The target is a DUF1541 domain-containing protein from the Terrabacteria group, and the sequence shown may be only one domain of it.

Target sequence: MTAEKTEMHEHTGSKKVHGLKKAEQPKYKAGTKVKLTADHMKGMKDANATIVNAYDSKLYAVDYKSTSDKKMVKDHKWVTINEIEGNRKEYKKGDKVTLKADHMAGMKNSSATIVEIQKGPAYMVNYQPTNGGKQVTNHKWVAEDEIEKR

The starting design is a 91-residue minibinder, a short loop leading into a bundle of helices. How does it sit on the target? The model gives no confident answer: it settles on no trustworthy placement, so no residue can be credited with a contact. This design is the first parent, and a swap is kept only when the design carrying it is predicted to beat the parent of the moment. Every structure and every verdict on binding here is computed, and no experiment stands behind them.

Starting design: NFYRKMTPAERREEIRELLEQLQDLFEELAEADPRLARDARRVIRYLRRGQARAAYRLYRRIARYIKRNHSDLYSDIESVFKMLEEALAAQ

Here is the predicted structure of the unmutated complex.
């Protein structure tokens, strides 16, 4: 059971995004074939990808304490405003928060600190890892400057 | 209004997606709080029928309780209902 939950978070994300408006005129619209310059995950840099959707949110990098092994995860990129517990409209560097995001095992309900902020949009992507792994679907999130047209 | 720039077909699909988001949120409420399960399922039934106004009216009766006891879900629900209202007004 725990292993199935972890696998779902690592390779197949939910396409559902609650509480965010779709970006009106994103640089990369849904269906666009792109290449990722992001390196958040093993095999992500230079991966062929397809844009699933773009959403109107700032992007927050966080340091968080994993609830599963108590270790600090530094500079996790990215979470969106709806993935932070509370009803604030924005956060600043140094803010202490609780994460609703579940991108990684041990992330949900973790204590975190905001360490970097970028303006949106936030992009959900499907990509083929360069290291021969299974396709990653509905990955949350990449920033606009982490994408290039192919 | 963002939704006014959509074609009628695109707008209908967006409305369907917003209704689905609300159904998911009320399902989460029903799981999290047995005291809300009956009302949440009634809201879900209206949403599944596309009866957004009826769903909203019922939600308003329990919204204060949700705000106090499930503030995260309250924020999400309020945001999605606001987007749904905007999309419906654009029709």
């Amino acid at each position: 059971m725990t292993a199935e939950k972890t696998e779902m978070h690592e390779h197949t994300g939910s396409k559902k995004v609650h509480g965010l408006k779709k970006a009106e005129q994103p640089k990369y619209k849904a269906g666009t074939k792109v290449k990722l310059t992001a390196d958040h995950m093993k095999g992500m840099k230079d991966a062929n990808a397809t844009i699933v959707n773009a959403y109107d949110s700032k992007l927050y990098a966080v340091d968080y304490k994993s609830t599963s092994d108590k270790k600090m995860v530094k500079d996790h990129k990215w979470v969106t405003i709806n993935e932070i517990e509370g009803n604030r409209k924005e956060y600043k560097k140094g803010d202490k928060v609780t994460l609703k995001a579940d991108h990684m095992a041990g992330m949900k309900n973790s204590s975190a600190t905001i360490v970097e902020i970028q303006k949106g949009p936030a992009y959900m992507v499907n990509y083929q890892p360069t290291n021969g792994g299974k396709q990653v679907t509905n990955h949350k999130w990449v920033a606009e400057d982490e994408i290039e047209k192919r | 209004n963002f939704y006014r720039k959509m074609t009628p077909a695109e707008r209908r699909e967006e409305i369907r997606e917003l209704l689905e988001q609300l159904q998911d949120l009320f399902e989460e409420l029903a799981e999290a709080d047995p005291r809300l399960a009956r009302d949440a399922r009634r809201v879900i039934r209206y949403l599944r029928r596309g009866q957004a106004r009826a769903a909203y009216r019922l939600y308003r009766r329990i919204a204060r309780y949700i705000k106090r006891n499930h503030s995260d879900l309250y924020s999400d629900i309020e945001s999605v209902f606001k987007m749904l209202e905007e999309a419906l007004a654009a029709q």

Phenylalanine 2 to tryptophan and tyrosine 3 to tryptophan are made together in the binder's N-terminal loop. Is predicted binding to the target going down?

Yes, it is predicted to go down, and the parent stays as it is. Neither the old side chains nor the new ones have a reliably placed contact. Both positions are already aromatic, so the added bulk may simply bring nothing useful.

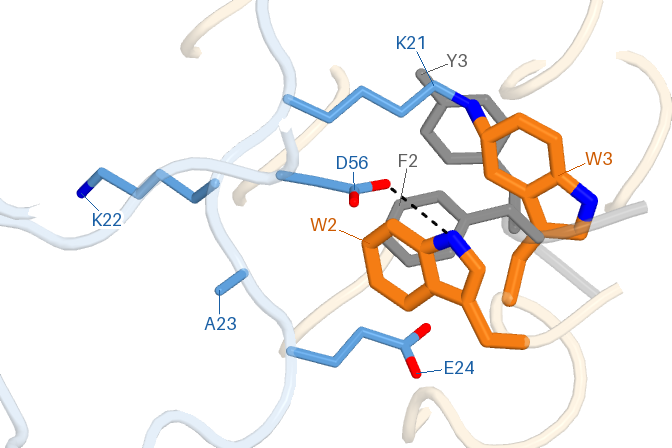
Close-up of phenylalanine 2 to tryptophan and tyrosine 3 to tryptophan, old side chains gray and new ones orange, with the old binder laid onto the new pose and target residues Lys21, Lys22, Ala23, Glu24 and Asp56 in blue. Dashes in these pictures mark polar contacts in a single prediction; the text goes by what most predictions agree on, which may be fewer bonds.

If you try serine 75 to tyrosine with serine 79 to histidine, both on the binder's helix 4, what outcome for binding do you anticipate?

A decline, by prediction, so both serines stay. The model places neither version firmly enough to name a contact. One possible reason is size: two small polar side chains give way to much larger rings, which may need room that isn't there.

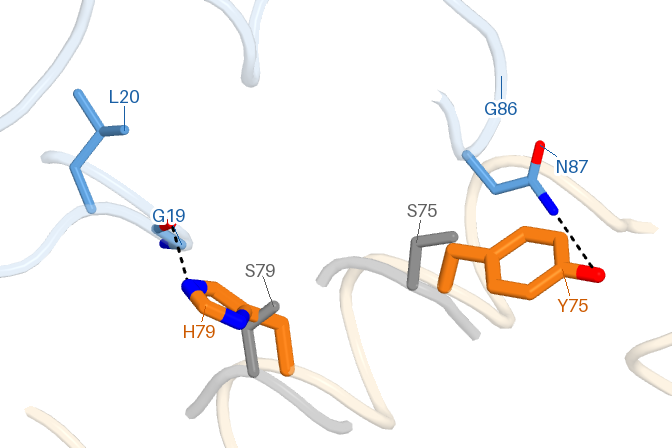
Close-up of serine 75 to tyrosine and serine 79 to histidine, with target residues Gly19, Leu20, Gly86 and Asn87.

Take glutamate 14 to asparagine and aspartate 24 to phenylalanine, both on the binder's helix 1. Does this design bind the target more tightly than the parent?

No; predicted binding is weaker, and the parent is unchanged. There are no dependable contacts before or after. The pair does remove two negative charges, a plausible cost against a target so rich in lysine, though the result cannot be divided between them.

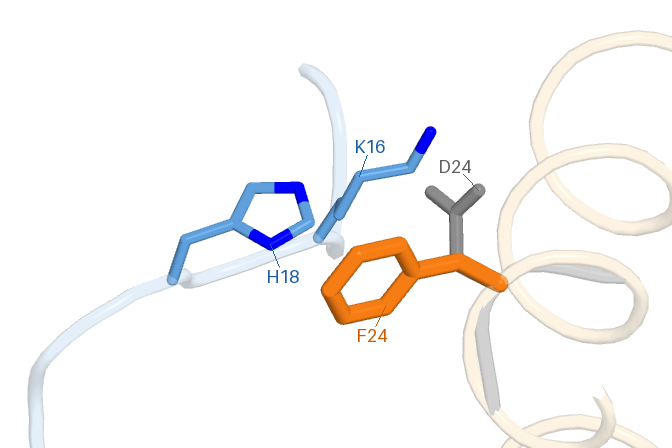
Close-up of aspartate 24 to phenylalanine, with the old binder laid onto the new pose and target residues Lys16 and His18.

Is glutamine 21 to methionine, a single swap on the binder's helix 1, a favourable change for binding the target?

No, it is predicted to be unfavourable, and glutamine stays. Because this swap is made alone, the decline belongs to it. No contact is confidently modelled for either side chain, but methionine lacks glutamine's polar amide, so a lost chance to hydrogen-bond is a reasonable guess.

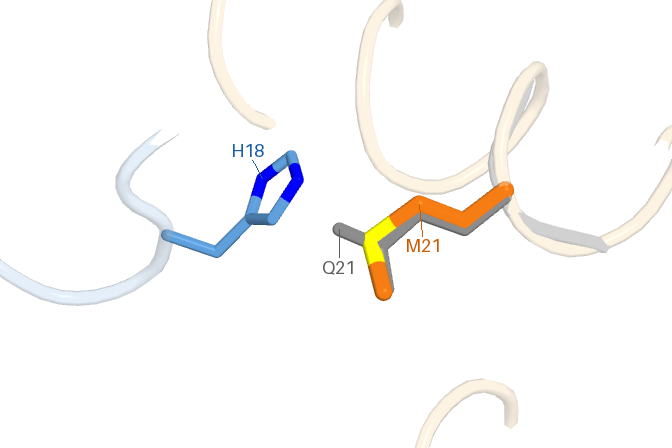
Close-up of glutamine 21 to methionine, with the old binder laid onto the new pose and target residue His18.

Would phenylalanine 2 to tyrosine in the loop, joined by methionine 83 to glutamate on helix 4, be a step backward for this binder?

Yes, predicted binding worsens, and neither swap is kept. Again the model offers no reliable contacts to compare. A new negative charge might sound attractive near lysines, yet it replaces a nonpolar side chain at 83, and that loss may matter more. The tyrosine could also share the blame.

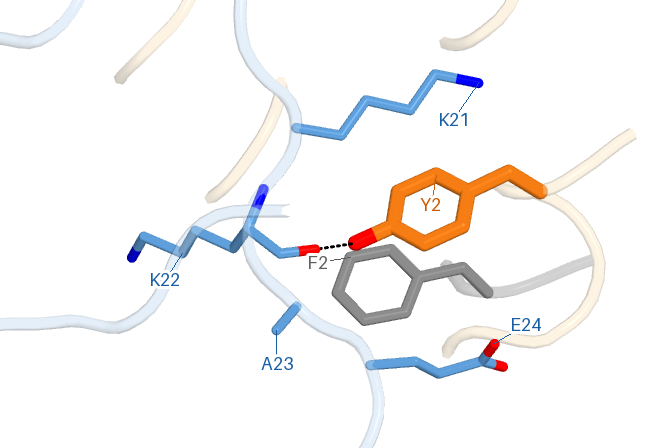
Close-up of phenylalanine 2 to tyrosine, with target residues Lys21, Lys22, Ala23 and Glu24.

Now tyrosine 3 to glutamate is paired with aspartate 24 to asparagine, one in the binder's loop and one on helix 1. Does binding to the target go down?

Yes, the prediction is that it goes down, and the parent keeps Tyr3 and Asp24. Neither residue has a firmly placed contact in either design. The pair adds a negative charge at 3 and removes one at 24, so the overall charge is the same; where the charge sits may matter more than how much there is.

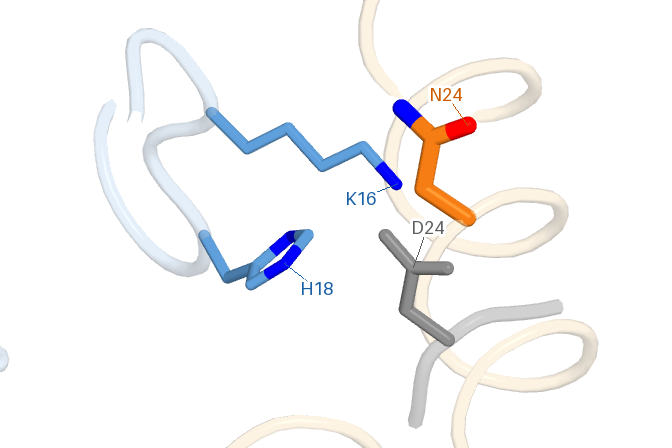
Close-up of aspartate 24 to asparagine, with target residues Lys16 and His18.

What outcome do you anticipate from aspartate 72 to leucine with serine 75 to asparagine, one turn apart on the binder's helix 4?

A predicted decline, so the parent carries on with Asp72 and Ser75. Contacts do not explain this one, since none is confidently modelled on either side. Nor can the two swaps be separated: leucine may be a poor fit at 72, asparagine may be a poor fit at 75, or both.

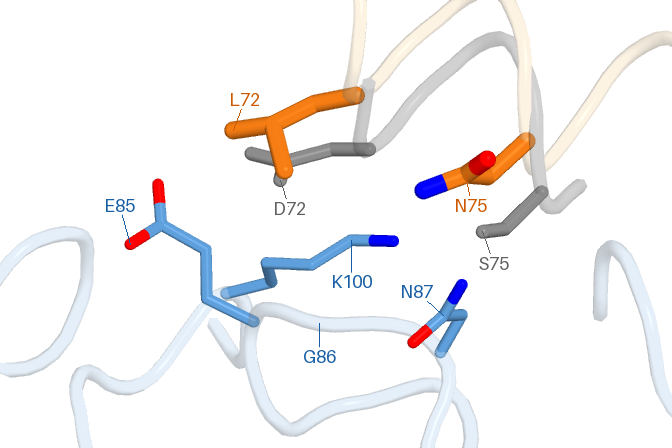
Close-up of aspartate 72 to leucine and serine 75 to asparagine, with target residues Glu85, Gly86, Asn87 and Lys100.

With respect to the target, does the design with tyrosine 3 to arginine in the loop and glutamine 21 to threonine on helix 1 bind more tightly than the parent?

No; binding is predicted to be weaker, and both swaps are dropped. No contact can be trusted before or after. Arginine adds positive charge against a lysine-rich target, which may repel, while threonine is polar like glutamine but shorter. Either could contribute.

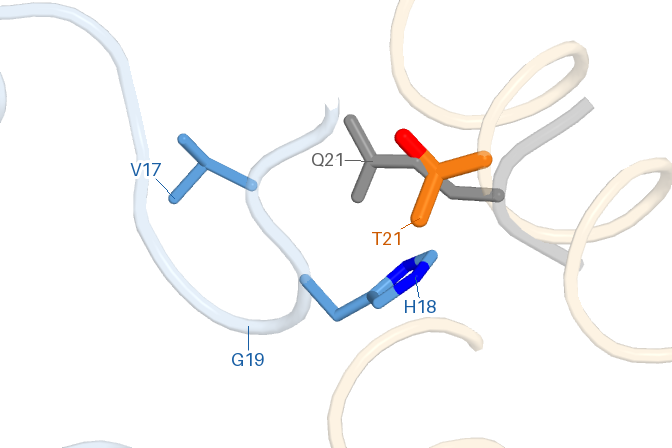
Close-up of glutamine 21 to threonine, with target residues Val17, His18 and Gly19.

Phenylalanine 2 to tyrosine returns, this time with aspartate 24 to glutamine on helix 1. Is that favourable for binding the target?

No, the prediction is unfavourable, and the parent stays put. The contacts are once more too uncertain to read. Glutamine is polar but uncharged, so losing the negative charge at 24 is one possible cause; the tyrosine at 2 is another.

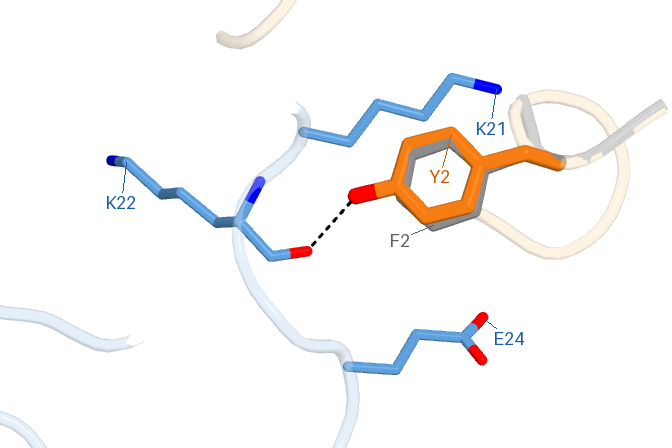
Close-up of phenylalanine 2 to tyrosine, with the old binder laid onto the new pose and target residues Lys21, Lys22 and Glu24.

Would aspartate 72 to phenylalanine, alone on the binder's helix 4, be a step backward?

No, a step forward: binding is predicted to be better, and this design becomes the parent. Asp72 has no reliable contact, whereas Phe72 rests against the target's Glu85, Thr98, Lys100 and Asn109, and its backbone hydrogen-bonds to Lys100. The likely gain is a broad aromatic surface in place of a small charged group.

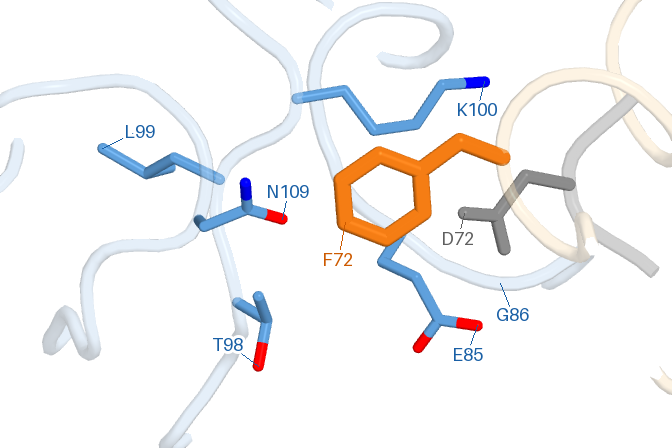
Close-up of aspartate 72 to phenylalanine, with target residues Glu85, Gly86, Thr98, Leu99, Lys100 and Asn109.

From this new parent, phenylalanine 72 goes back to aspartate while serine 79 becomes isoleucine, also on helix 4. Is binding to the target going down?

Yes, it is predicted to go down, and Phe72 and Ser79 remain. The parent's Phe72 contacts with Glu85, Thr98, Lys100 and Asn109 are no longer confidently modelled, nor is the slight touch between Ser79 and the target's Gly19. Losing the aromatic surface is a likely cause, but isoleucine may add to the harm.

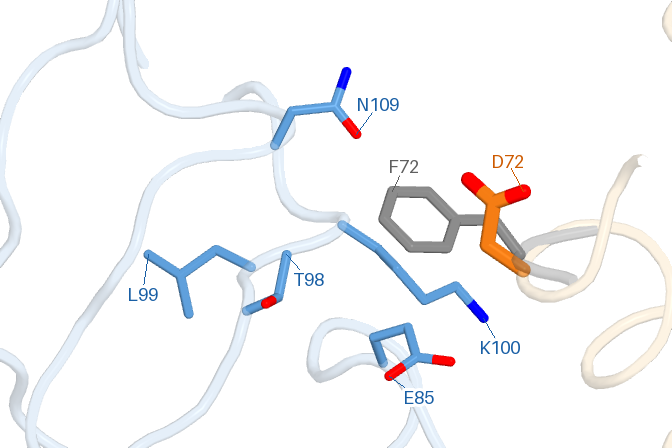
Close-up of phenylalanine 72 to aspartate, with the variant laid onto the earlier design's pose and target residues Glu85, Thr98, Leu99, Lys100 and Asn109.

Phenylalanine 2 to leucine in the loop and valine 80 to leucine on helix 4 are both swaps between nonpolar residues. What do you anticipate?

A large predicted decline, so the parent is kept. In it, Phe2 lies against the target's Lys22 and Glu24, and Val80 only grazes Gly19; neither contact survives with confidence. Leucine has no aromatic ring, which may matter at 2, but the share owed to position 80 is unknown.

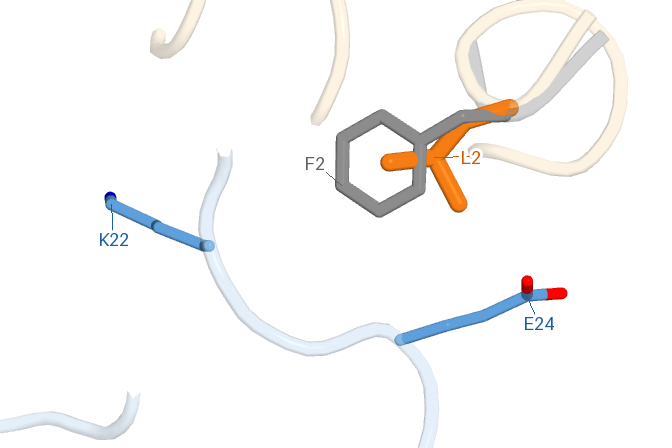
Close-up of phenylalanine 2 to leucine, with the variant laid onto the earlier design's pose and target residues Lys22 and Glu24.

Does the design with lysine 5 to phenylalanine in the loop and valine 80 to isoleucine on helix 4 bind the target more tightly than the parent?

No; binding is predicted to be far weaker, and neither swap is carried forward. The parent's Lys5 forms a salt bridge with the target's Glu24, and Val80 makes a marginal contact with Gly19. After the swaps no contact is dependable. Phenylalanine cannot supply lysine's positive charge, a probable part of the loss.

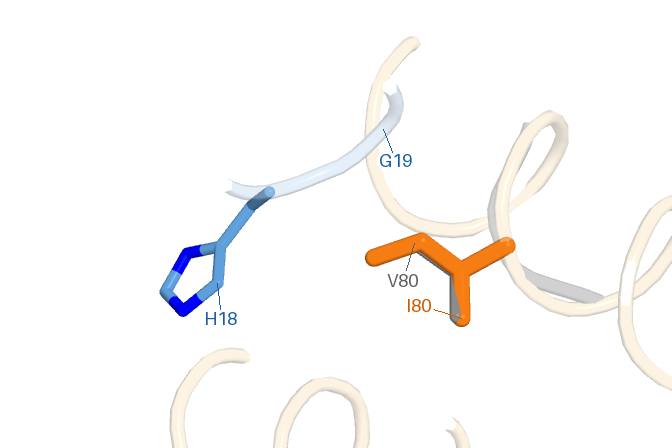
Close-up of valine 80 to isoleucine, with the variant laid onto the earlier design's pose and target residues His18 and Gly19.

Is leucine 19 to tyrosine on helix 1, together with arginine 64 to proline on helix 3, favourable for binding the target?

Yes, the prediction is favourable, and both swaps join Phe72 in the parent. Yet none of these side chains, old or new, holds a steady contact with the target. The contacts therefore do not explain the gain. An effect within the binder itself is possible, but which swap matters stays open.

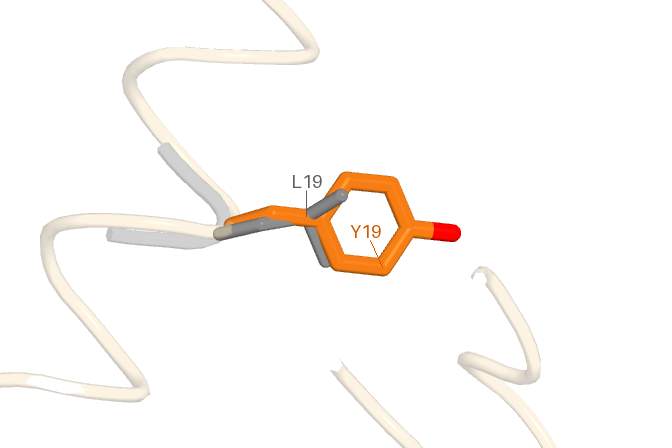
Close-up of leucine 19 to tyrosine, with no target residue close enough to be drawn.

Would glutamate 10 to glutamine on helix 1 and aspartate 76 to leucine on helix 4 be a step backward, given that Asp76 forms a salt bridge with the target's Lys100?

No, a large step forward by prediction, and both swaps enter the parent. Leu76 gives up that salt bridge and lies against the target's Asn82; position 10 has no steady contact either way. Elsewhere, Glu20 gains a salt bridge with Lys16, Gln21 a hydrogen bond to the backbone of Val17, and Asp24 one to His18. Some contacts disappear, including Phe72's backbone hydrogen bond to Lys100. The new contacts on helix 1 may outweigh the losses, but the two swaps are not separated.

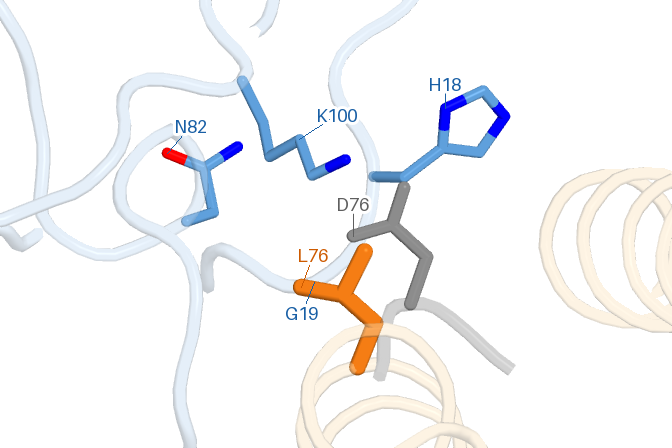
Close-up of aspartate 76 to leucine, with target residues His18, Gly19, Asn82 and Lys100.

Glutamine 21 to glutamate on helix 1 is now combined with phenylalanine 72 to aspartate on helix 4. Does binding to the target go down?

Yes, it is predicted to go down by a wide margin, and the parent holds. There, Gln21 hydrogen-bonds to the backbones of the target's Val17 and Gly19 and lies against His18, while Phe72 covers Asn82, Ile84, Glu85 and Lys100. None of this remains reliable. Both swaps bring in negative charge, and at 72 it would sit near Glu85, a likely source of repulsion.

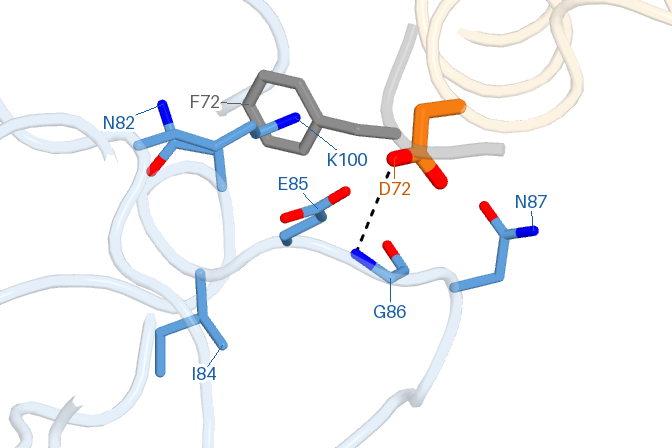
Close-up of phenylalanine 72 to aspartate, with target residues Asn82, Ile84, Glu85, Gly86, Asn87 and Lys100.

What outcome do you anticipate for phenylalanine 2 to histidine in the loop with methionine 83 to glutamate on helix 4?

A large decline, by prediction, so neither is adopted. The parent's Phe2 nestles against the target's Lys21, Lys22 and Glu24, and Met83 against Gly19, Leu20 and Lys21; afterwards neither position has a trustworthy contact. Both swaps trade nonpolar surface for more polar groups, which probably suits these contacts less well.

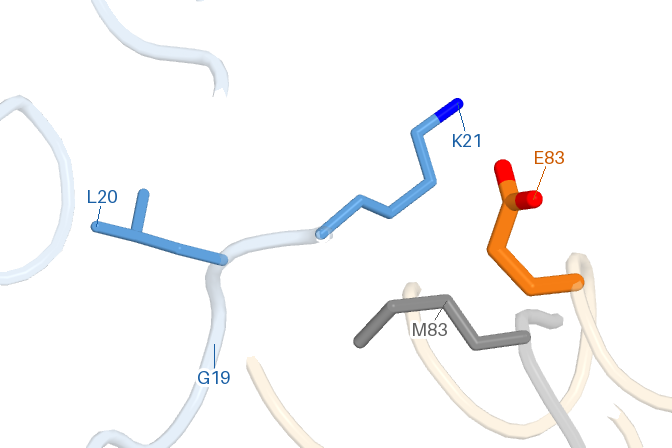
Close-up of methionine 83 to glutamate, with target residues Gly19, Leu20 and Lys21.

Does the design with glutamate 17 to isoleucine and aspartate 24 to asparagine, both on helix 1, bind the target more tightly than the parent?

No; predicted binding is far weaker, and the parent keeps both acids. Glu17 forms a salt bridge with the target's Lys22, and Asp24 forms one with Lys16 while also hydrogen-bonding to His18. Neither set of contacts is dependable after the swaps. Isoleucine and asparagine carry no charge, so lost attraction to the lysines is the natural inference.

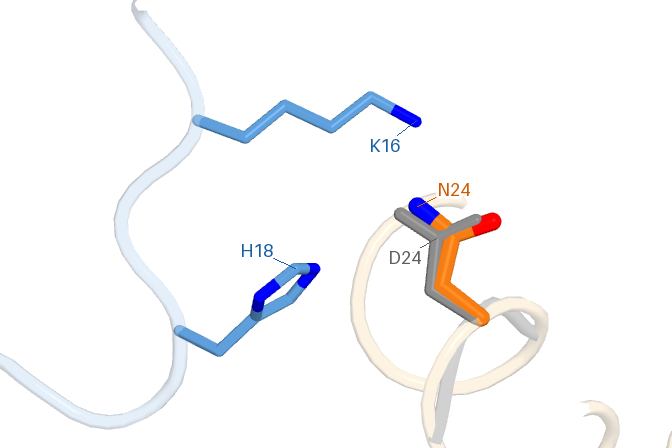
Close-up of aspartate 24 to asparagine, with the variant laid onto the earlier design's pose and target residues Lys16 and His18.

Which design is best overall? It is the last parent, carrying glutamate 10 to glutamine, leucine 19 to tyrosine, arginine 64 to proline, aspartate 72 to phenylalanine and aspartate 76 to leucine. It is predicted to bind far better than the starting design, and its modelled interface is now confident.

Final design: NFYRKMTPAQRREEIRELYEQLQDLFEELAEADPRLARDARRVIRYLRRGQARAAYRLYRRIAPYIKRNHSFLYSLIESVFKMLEEALAAQ

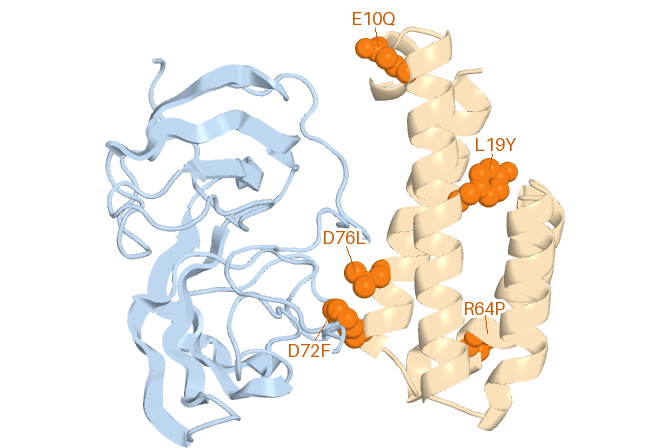
The whole final complex, target pale blue and binder pale orange, with the side chains that differ from the start as orange spheres.

What, then, does this target want from a binder? The predictions favor a negatively charged helix 1 facing the target's lysines: Glu14 and Glu17 toward Lys22, Glu20 and Asp24 toward Lys16. Every replacement tried at 14, 17 or 24 removes the charge and scores as a decline, though always beside another swap; Glu20 is untested. Between them, Gln21 should stay a glutamine, since methionine alone is predicted to hurt, and threonine and glutamate fare no better in company.

On helix 4, position 72 wants a large aromatic side chain, the clearest lesson here because phenylalanine gains on its own. Leu76 offers nonpolar surface to Asn82, and Met83 does the same around Gly19, Leu20 and Lys21. Ser75 and Ser79 hydrogen-bond to the backbones of Gly86 and Gly19, and the predictions favor leaving them small and polar. In the loop, Phe2 appears best kept, and Lys5 supplies the positive charge that Glu24 calls for.

What should be avoided? Acid at 72 or 83, uncharged residues in place of the helix 1 acids, and bulk at the two serines. Most of these warnings come from paired swaps, so they are guidance to test one position at a time, not settled rules.